# Mutations in a minibinder against a Treponema nucleotidyltransferase

A phenylalanine, the second of an adjacent pair on a helix, stood out at the centre of the binding site on the target, a nucleotidyltransferase from an unclassified Treponema. The binder was a 93-residue minibinder. All structures and effects described here came from a predictive model, not from measurement, and may not reflect real binding.

Target sequence: MDQDVRWKQRFANYRKALENLEKASIQDSYNELERQGFIKDFELCHELAWKTLQDLLRERGYDDIAGPKPVMRQAFFDGLISDGELWGALHEARNLAAHTYDLERAILLEKEIKARFLAAFRQLRTRLEGLGEP

Starting design: MDREEALAGMREFKELFNKYVNPGNWEAFEKEVKKYGAFVDDDVGAVVVPANGVNVMIQRISPGDYDLAVRFSDGTKLSMDIDEFKELIKEFE

This is the structural model for those sequences.
Amino acid sequence: MDQDVRWKQRFANYRKALENLEKASIQDSYNELERQGFIKDFELCHELAWKTLQDLLRERGYDDIAGPKPVMRQAFFDGLISDGELWGALHEARNLAAHTYDLERAILLEKEIKARFLAAFRQLRTRLEGLGEP
Amino acid sequence: MDREEALAGMREFKELFNKYVNPGNWEAFEKEVKKYGAFVDDDVGAVVVPANGVNVMIQRISPGDYDLAVRFSDGTKLSMDIDEFKELIKEFE
């Protein structure tokens, strides 16, 4: 296992990605290119979220935990994330987006990100900021 | 930790277990616990159910064979089987 403070380094990237997603979310409607960019911002936040949690869990001694579902399961059990169903829905939405180029699904995902998933990412940011302070 | 809150949470889980898991309705259990905010990992038959400040993780190893873990609000974690879980509830009563 890496010994450095990997989760704090990855968390910094997560915060930046979330700021970009938040900026993009202010826009009420998107053309197709803008929507694809918004969804890519969401995908990056999802990836950095679970990988930050993976790094944190490994620092806490979970040396064999890997992958988004095992990481989210353990993070929820440990109280690092507070909405298990929401994070499960977020993961499912990310996976469906990766397997479709359907405009209707992209519009539904755009709305779900704004309605539900942004809040999950913000809650994680707040939780991890509390852990990073001495 | 608040023992009364923890007891209430563990009793809620026991009711769900008896209603869905004990009779073998694992898929119905997974669907029902989402209403409680549960994380469901159907790849490995594992579920984390939040119940009144207590998190209960249950994994189906095979029909009738389940691993459980409980995390209390103070961070205490215990691993057990279902019979040990029922005894834990009695200790809190």

In the starting complex, the binder's sheet covered that residue, Phe77, and its neighbour Phe76. On one side the target presented Tyr62 and Asp78, and on another the basic Lys69 and Arg73. A binder loop ran along the backbone of target Gly84 and Glu85. Each step mutated the best design so far, initially the starting design, and all mutations refer to binder residues.

## The sheet over the phenylalanine pair

In step 1, the R71M variant, set against the starting design, was predicted to be a much weaker binder. Arg71, on strand 4, had packed against target Phe77 and Asp78 and hydrogen-bonded to the Asp78 backbone. With methionine, no reliable pose emerged. Methionine retains a long nonpolar chain but cannot donate a side-chain hydrogen bond, which suggested that the arginine's polar tip mattered.

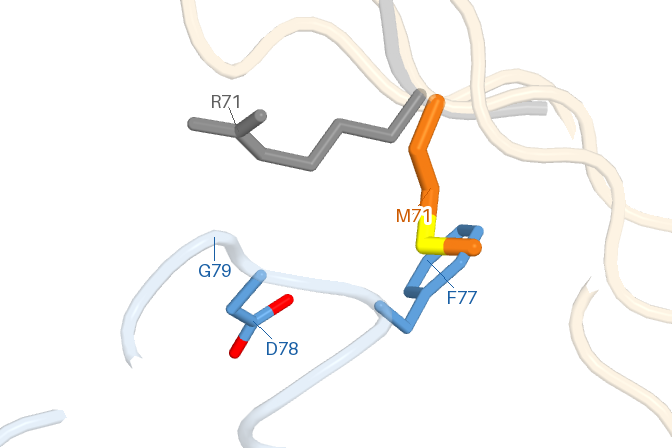
R71M near target Phe77 and Asp78, with the old side chain in gray, the new one in orange and target residues in blue. These views use one predicted model apiece and draw its polar contacts as dashes; the description keeps to bonds found in a majority of the models.

As a result of F39L, N55L and M57K in step 2, much predicted affinity was lost. Phe39, on strand 1, had lain against target Met72, Arg73, Phe76, Gly84 and Gly88. On strand 3, Asn55 had hydrogen-bonded to the backbone of Phe76 and Phe77, and Met57 had packed on Phe77. The variant could not be placed with confidence; the smaller side chain, missing amide and added charge could each have contributed.

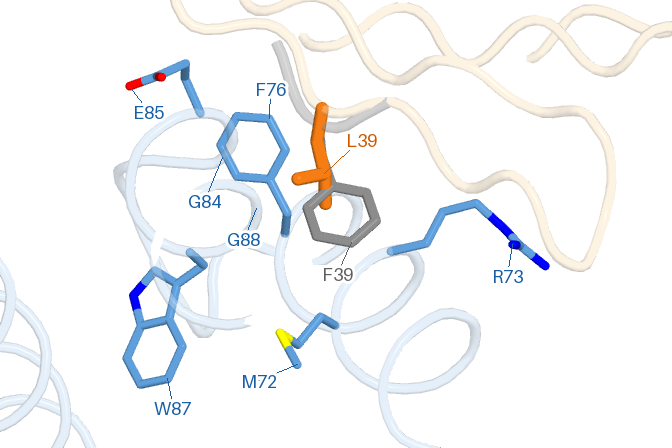
F39L beside target Met72, Arg73, Phe76 and Gly88.

With K34R, F39Q and R71H engineered into the binder in step 3, the target was expected to find it a far looser partner. Lys34, on helix 2, had rested on target Glu85, and arginine kept its charge. However, glutamine replaced an aromatic ring with a polar group, and histidine lacked the reach of Arg71. No dependable pose remained.

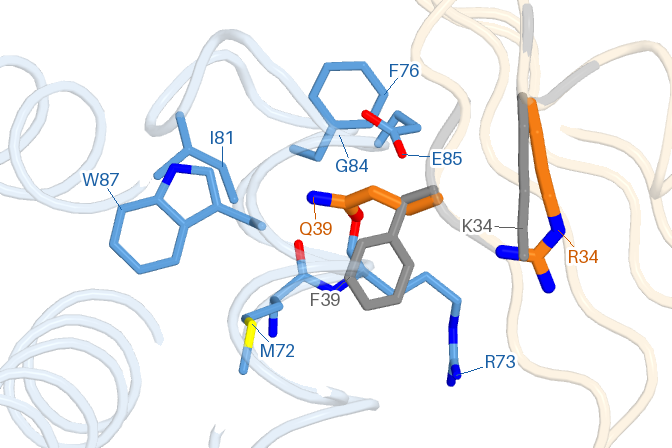
F39Q and K34R with target Met72, Phe76 and Glu85.

With the starting design as the baseline, K34M, R71M and K77E in step 4 sharply lowered predicted affinity. Binder Lys77, on strand 5, had hydrogen-bonded to target Tyr62, packed on Phe77 and formed a salt bridge with Asp78, which an acid would be expected to repel. The binder adopted a different pose, with its Glu77 paired with target Arg94 but close to the like-charged Glu47. Met71 only grazed Arg94, and Met34 made no lasting contact.

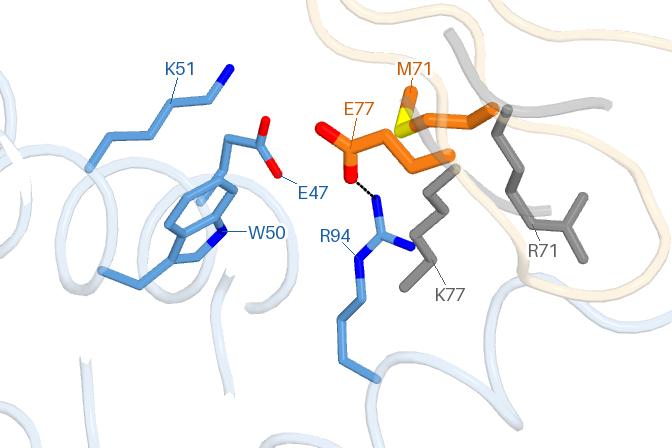
K77E and R71M with target Glu47, Trp50, Lys51 and Arg94.

## The periphery and the loop along Glu85

After I61K in step 5, the binder was predicted to bind more tightly, and this variant became the best design so far. Position 61, on strand 3, had no steady target contact with either side chain. Binder Phe39 gained packing against target Lys69, but the contacts did not show how the mutation brought this about.

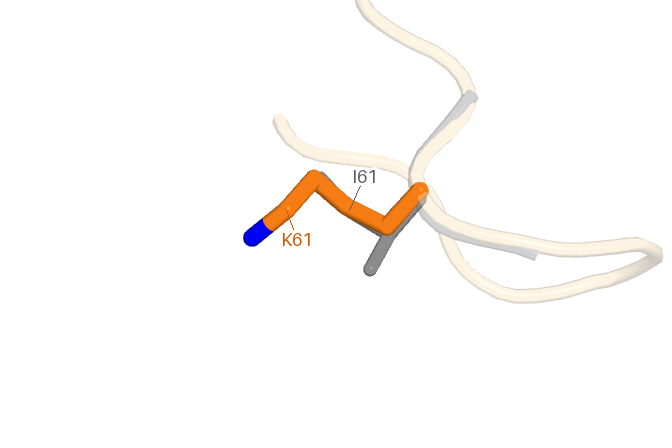
I61K, with no target residue close enough to be drawn.

In step 6, the variant carrying R11Q, V47A and N52I, set against the best design so far, was a stronger binder in the model, and all three were carried forward. These positions, on helix 1, strand 2 and a loop, made no steady target contact before or after. Binder Ala46 lost its packing on target Arg73, so the contacts left the gain unexplained.

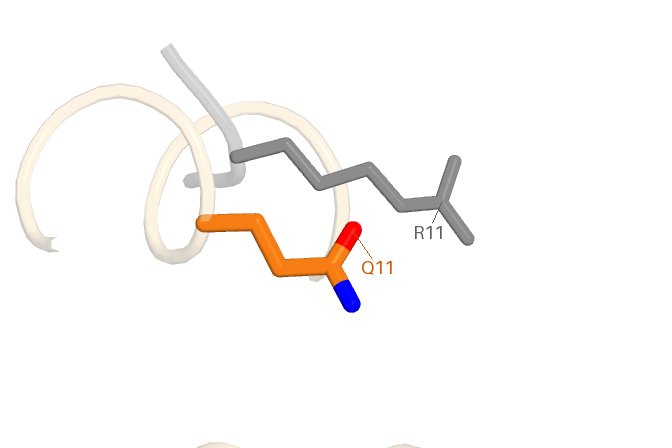
R11Q, with no target residue within drawing range.

As a result of A38N in step 7, computed affinity fell steeply. The backbone of loop residue Ala38 had hydrogen-bonded to that of target Glu85, whereas the variant had no trustworthy pose. Asparagine has the same backbone groups, so its greater bulk or different conformational preference may have disturbed this close approach.

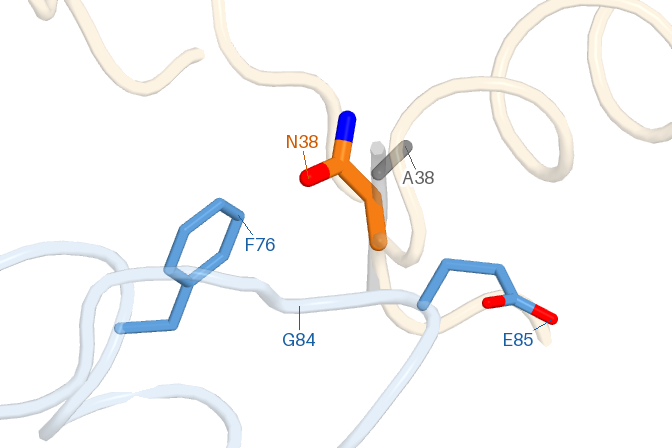
A38N beside target Phe76, Gly84 and Glu85.

When N18E, N25K and P50S were introduced in step 8, the modelled binder became a much looser partner. Positions 18 and 25 remained out of steady contact, and Ser50, on strand 2, packed on target Phe76 as proline had. Proline's rigid, nonpolar ring may have suited that spot better, but the contacts did not account for the decline.

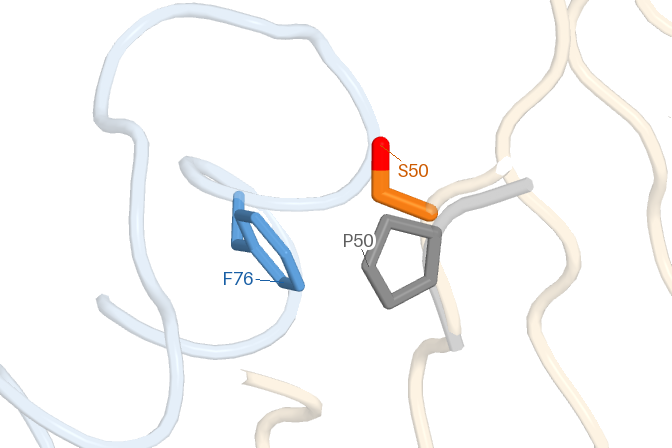
P50S against target Phe76.

Relative to the best design so far, A38P, D41K and N55Q in step 9 greatly reduced predicted affinity and left no credible pose. Asp41, on strand 1, had packed on target Lys69 and formed a salt bridge with Arg73, so lysine brought positive charge to a basic patch. Proline constrained the loop that bonded to Glu85, and glutamine lengthened the side chain that had bonded to the Phe76 backbone.

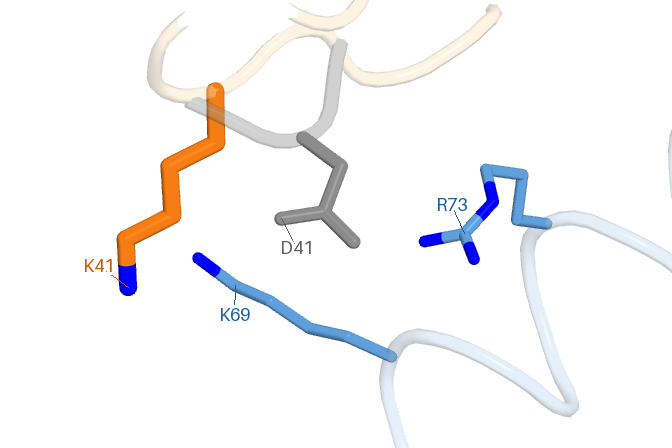
D41K facing target Lys69 and Arg73.

After Y36R, D65N and D81N in step 10, tighter binding was expected, and this variant became the best design so far. None of these positions, on helix 2, strand 4 and a loop, contacted the target steadily in either form. Together the mutations made the binder less negative, which might have suited the target's acidic residues, though no contact demonstrated this.

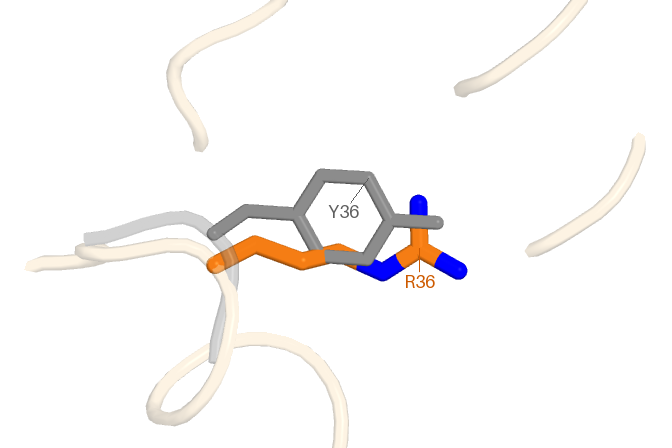
Y36R, with no target residue near enough to be shown.

## The aromatic patch and its polar rim

In step 11, the F39Q, V48F and N55I variant was predicted to be a far weaker binder than the best design so far, and its placement was uncertain. Val48, on strand 2, had fitted against target Arg73, Phe76 and Phe77, where phenylalanine may have been too large. The Phe39 ring and the hydrogen-bonding amide of Asn55 were removed at the same time.

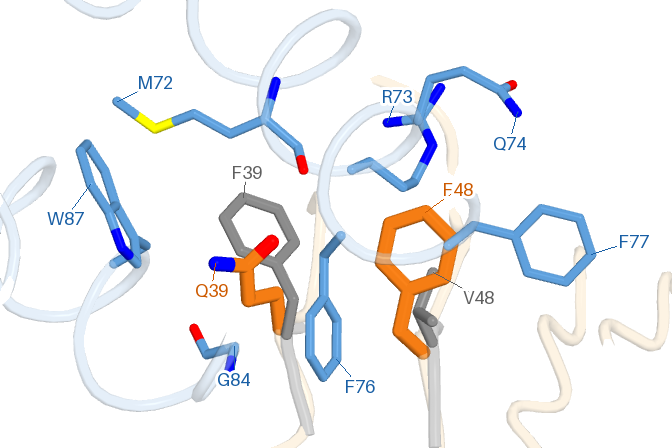
F39Q and V48F with target Met72, Arg73, Phe76 and Phe77.

As a result of F39L, A69E and K77R in step 12, a large amount of predicted affinity was lost. Leu39 kept much of the phenylalanine's packing but no longer reached target Lys69 or Gly88. Binder Arg77 retained the bonds to Tyr62 and Asp78 but not the packing on target Phe77. Binder Glu69, on strand 4, touched that ring as alanine had, probably at the cost of placing a charge against a nonpolar surface.

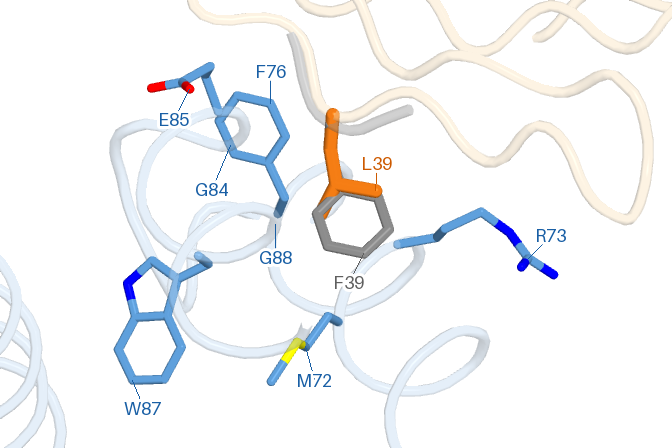
F39L among target Met72, Arg73, Phe76, Gly84 and Gly88.

With K34M, G37R and A38M built in at step 13, the target was expected to find the binder a much looser partner. Lys34 had by then only brushed target Glu85, but Gly37 had made backbone hydrogen bonds with Gly84 and Glu85, alongside Ala38. No clear pose was obtained, plausibly because long side chains prevented the two backbones from meeting.

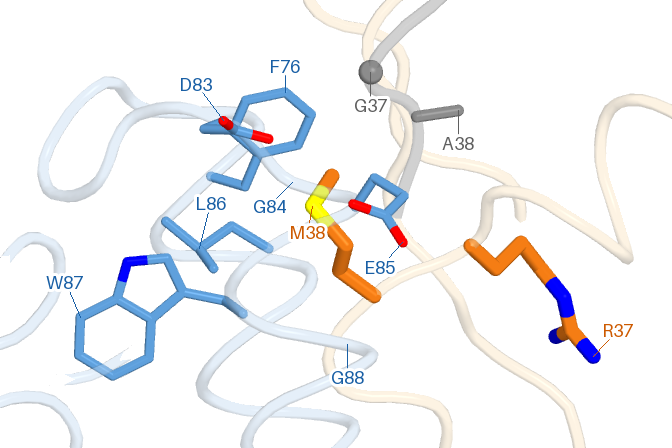
A38M and G37R along target Asp83, Gly84 and Glu85.

With the best design so far as the baseline, K34W, M57I and R71I in step 14 lowered computed affinity markedly, leaving the pose unresolved. Met57 and Arg71 had both lain on target Phe77. Short, branched isoleucines might have followed that ring less well, and Ile71 could not replace the hydrogen bond to Asp78. Tryptophan added bulk at a marginal contact.

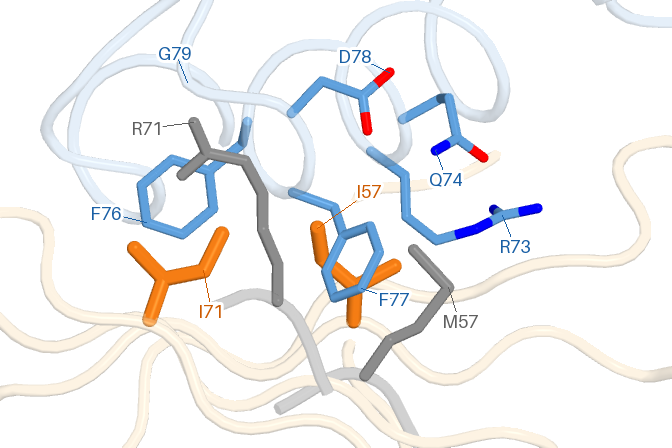
R71I and M57I around target Phe77 and Asp78.

After G37T, V44T and N55W in step 15, the binder was predicted to bind far more loosely, without a convincing pose. Loop residue Val44 had only skimmed target Arg73. The likelier causes were a branched side chain in place of Gly37 and a bulky indole where Asn55 had bonded to the Phe76 backbone, although neither was isolated.

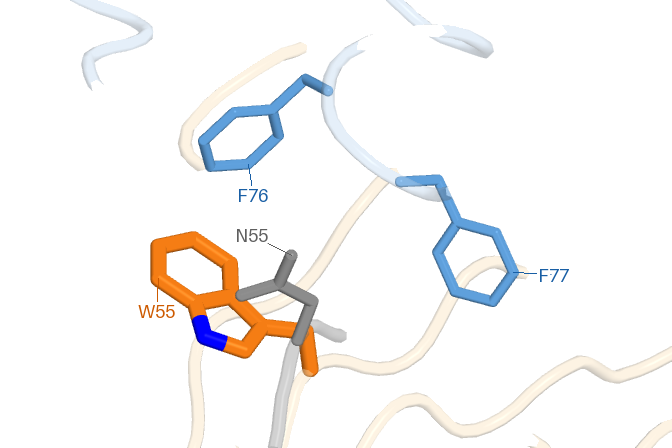
N55W beside target Phe76 and Phe77.

## The charged flanks and adjoining loops

In step 16, the D42P, A69S and K77R variant, set against the best design so far, was a weaker binder in the model. Pro42 lost the faint contact that aspartate had made with target Lys69. Binder Ser69 and Arg77 kept their predecessors' contacts, while Ala46 gained packing on target Arg73, and Met57 on Arg73 and Gln74. The additional contacts did not compensate, perhaps because the loop had lost an acid near the basic patch.

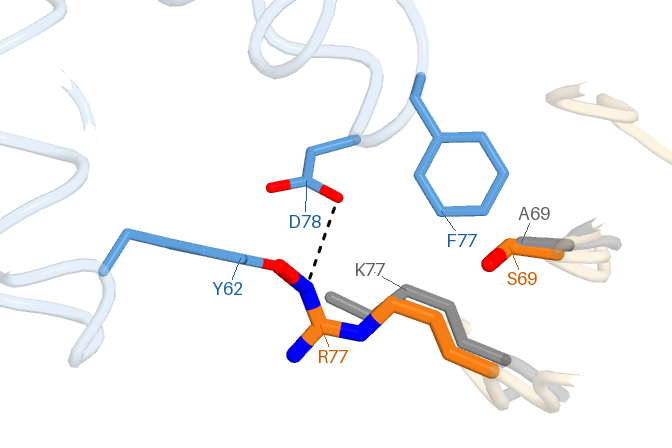
K77R and A69S with target Tyr62, Phe77 and Asp78.

As a result of G37K, V48D and N55W in step 17, predicted affinity dropped severely and no pose could be assigned reliably. Aspartate put a charge where Val48 had packed on both target phenylalanines, a poor chemical match. Lysine and tryptophan added bulk at positions that had hydrogen-bonded to the target backbone.

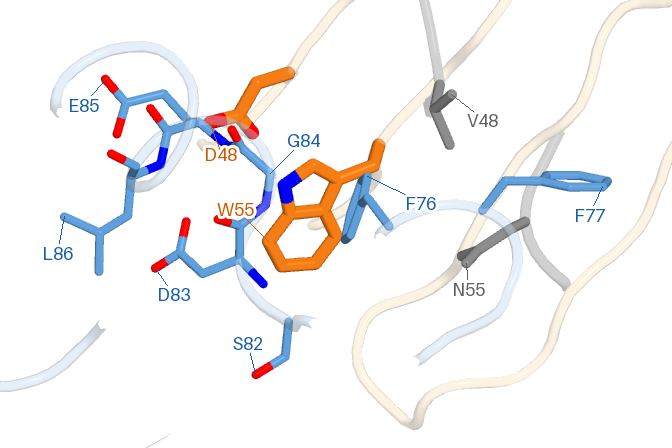
V48D and N55W with target Phe76, Phe77 and Gly84.

When Y20H, E30L and V44G were engineered in at step 18, the modelled binder became a far looser partner. Helix positions 20 and 30 had no steady target contact either way, and Gly44 lost valine's light touch on target Arg73. Binder Phe39 lost its packing on Gly88, and Asp41 its packing and salt bridge with Lys69. A more flexible loop or altered helix packing might have displaced strand 1.

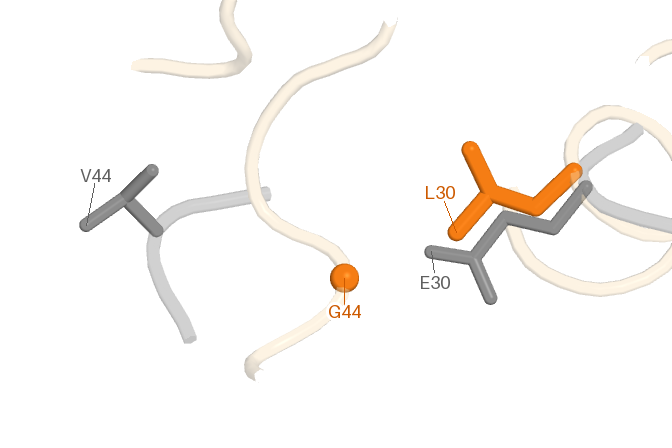
V44G and E30L, with no target residue close enough to be drawn.

Measured against the best design so far, A38V, R71E and K77Q in step 19 strongly lowered predicted affinity, and the pose became unreliable. Binder Arg71 and Lys77 had both engaged target Asp78; the mutations reversed one charge and removed the other. Valine also enlarged the Ala38 side chain beside Glu85.

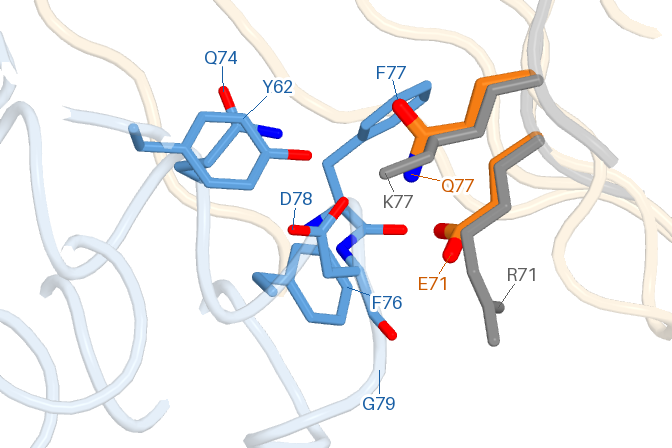
K77Q and R71E near target Tyr62, Phe77 and Asp78.

## What the predictions favored at this interface

The best design overall was that of step 10, carrying R11Q, Y36R, V47A, N52I, I61K, D65N and D81N. It was predicted to bind far better than the starting design, with a confidently modelled interface, although none of these mutations made steady contact with the target.

Final design: MDREEALAGMQEFKELFNKYVNPGNWEAFEKEVKKRGAFVDDDVGAAVVPAIGVNVMIQRKSPGNYDLAVRFSDGTKLSMNIDEFKELIKEFE

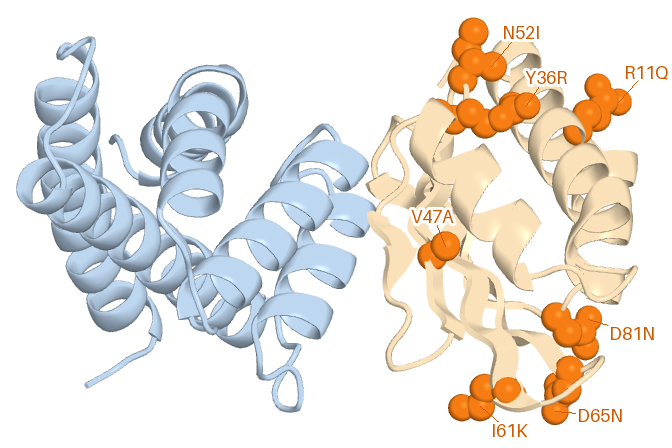
The final complex, with the target in pale blue, the binder in pale orange and side chains that differ from the start as orange spheres.

The predictions favored keeping the original contact residues. Binder Phe39 supplied a broad aromatic surface against target Met72, Arg73 and Phe76, while the nonpolar Val48, Pro50, Met57 and Ala69 covered the phenylalanine pair. Small residues at 37 and 38 allowed backbone pairing with Gly84 and Glu85, and the short amide of Asn55 bonded to the Phe76 backbone. Charge was complementary on both flanks, with binder Asp41 and Asp43 facing the basic patch of Lys69 and Arg73, and binder Arg71 and Lys77 facing Asp78.

Only the preferences for Arg71 over methionine and Ala38 over asparagine were isolated at the interface; the rest were inferred from contacts and combined mutations. With that limit, the predictions argued against enlarging the residues at 37 and 38, replacing the Phe39 ring, placing bulk or charge over the phenylalanines, and reversing the charge on either flank.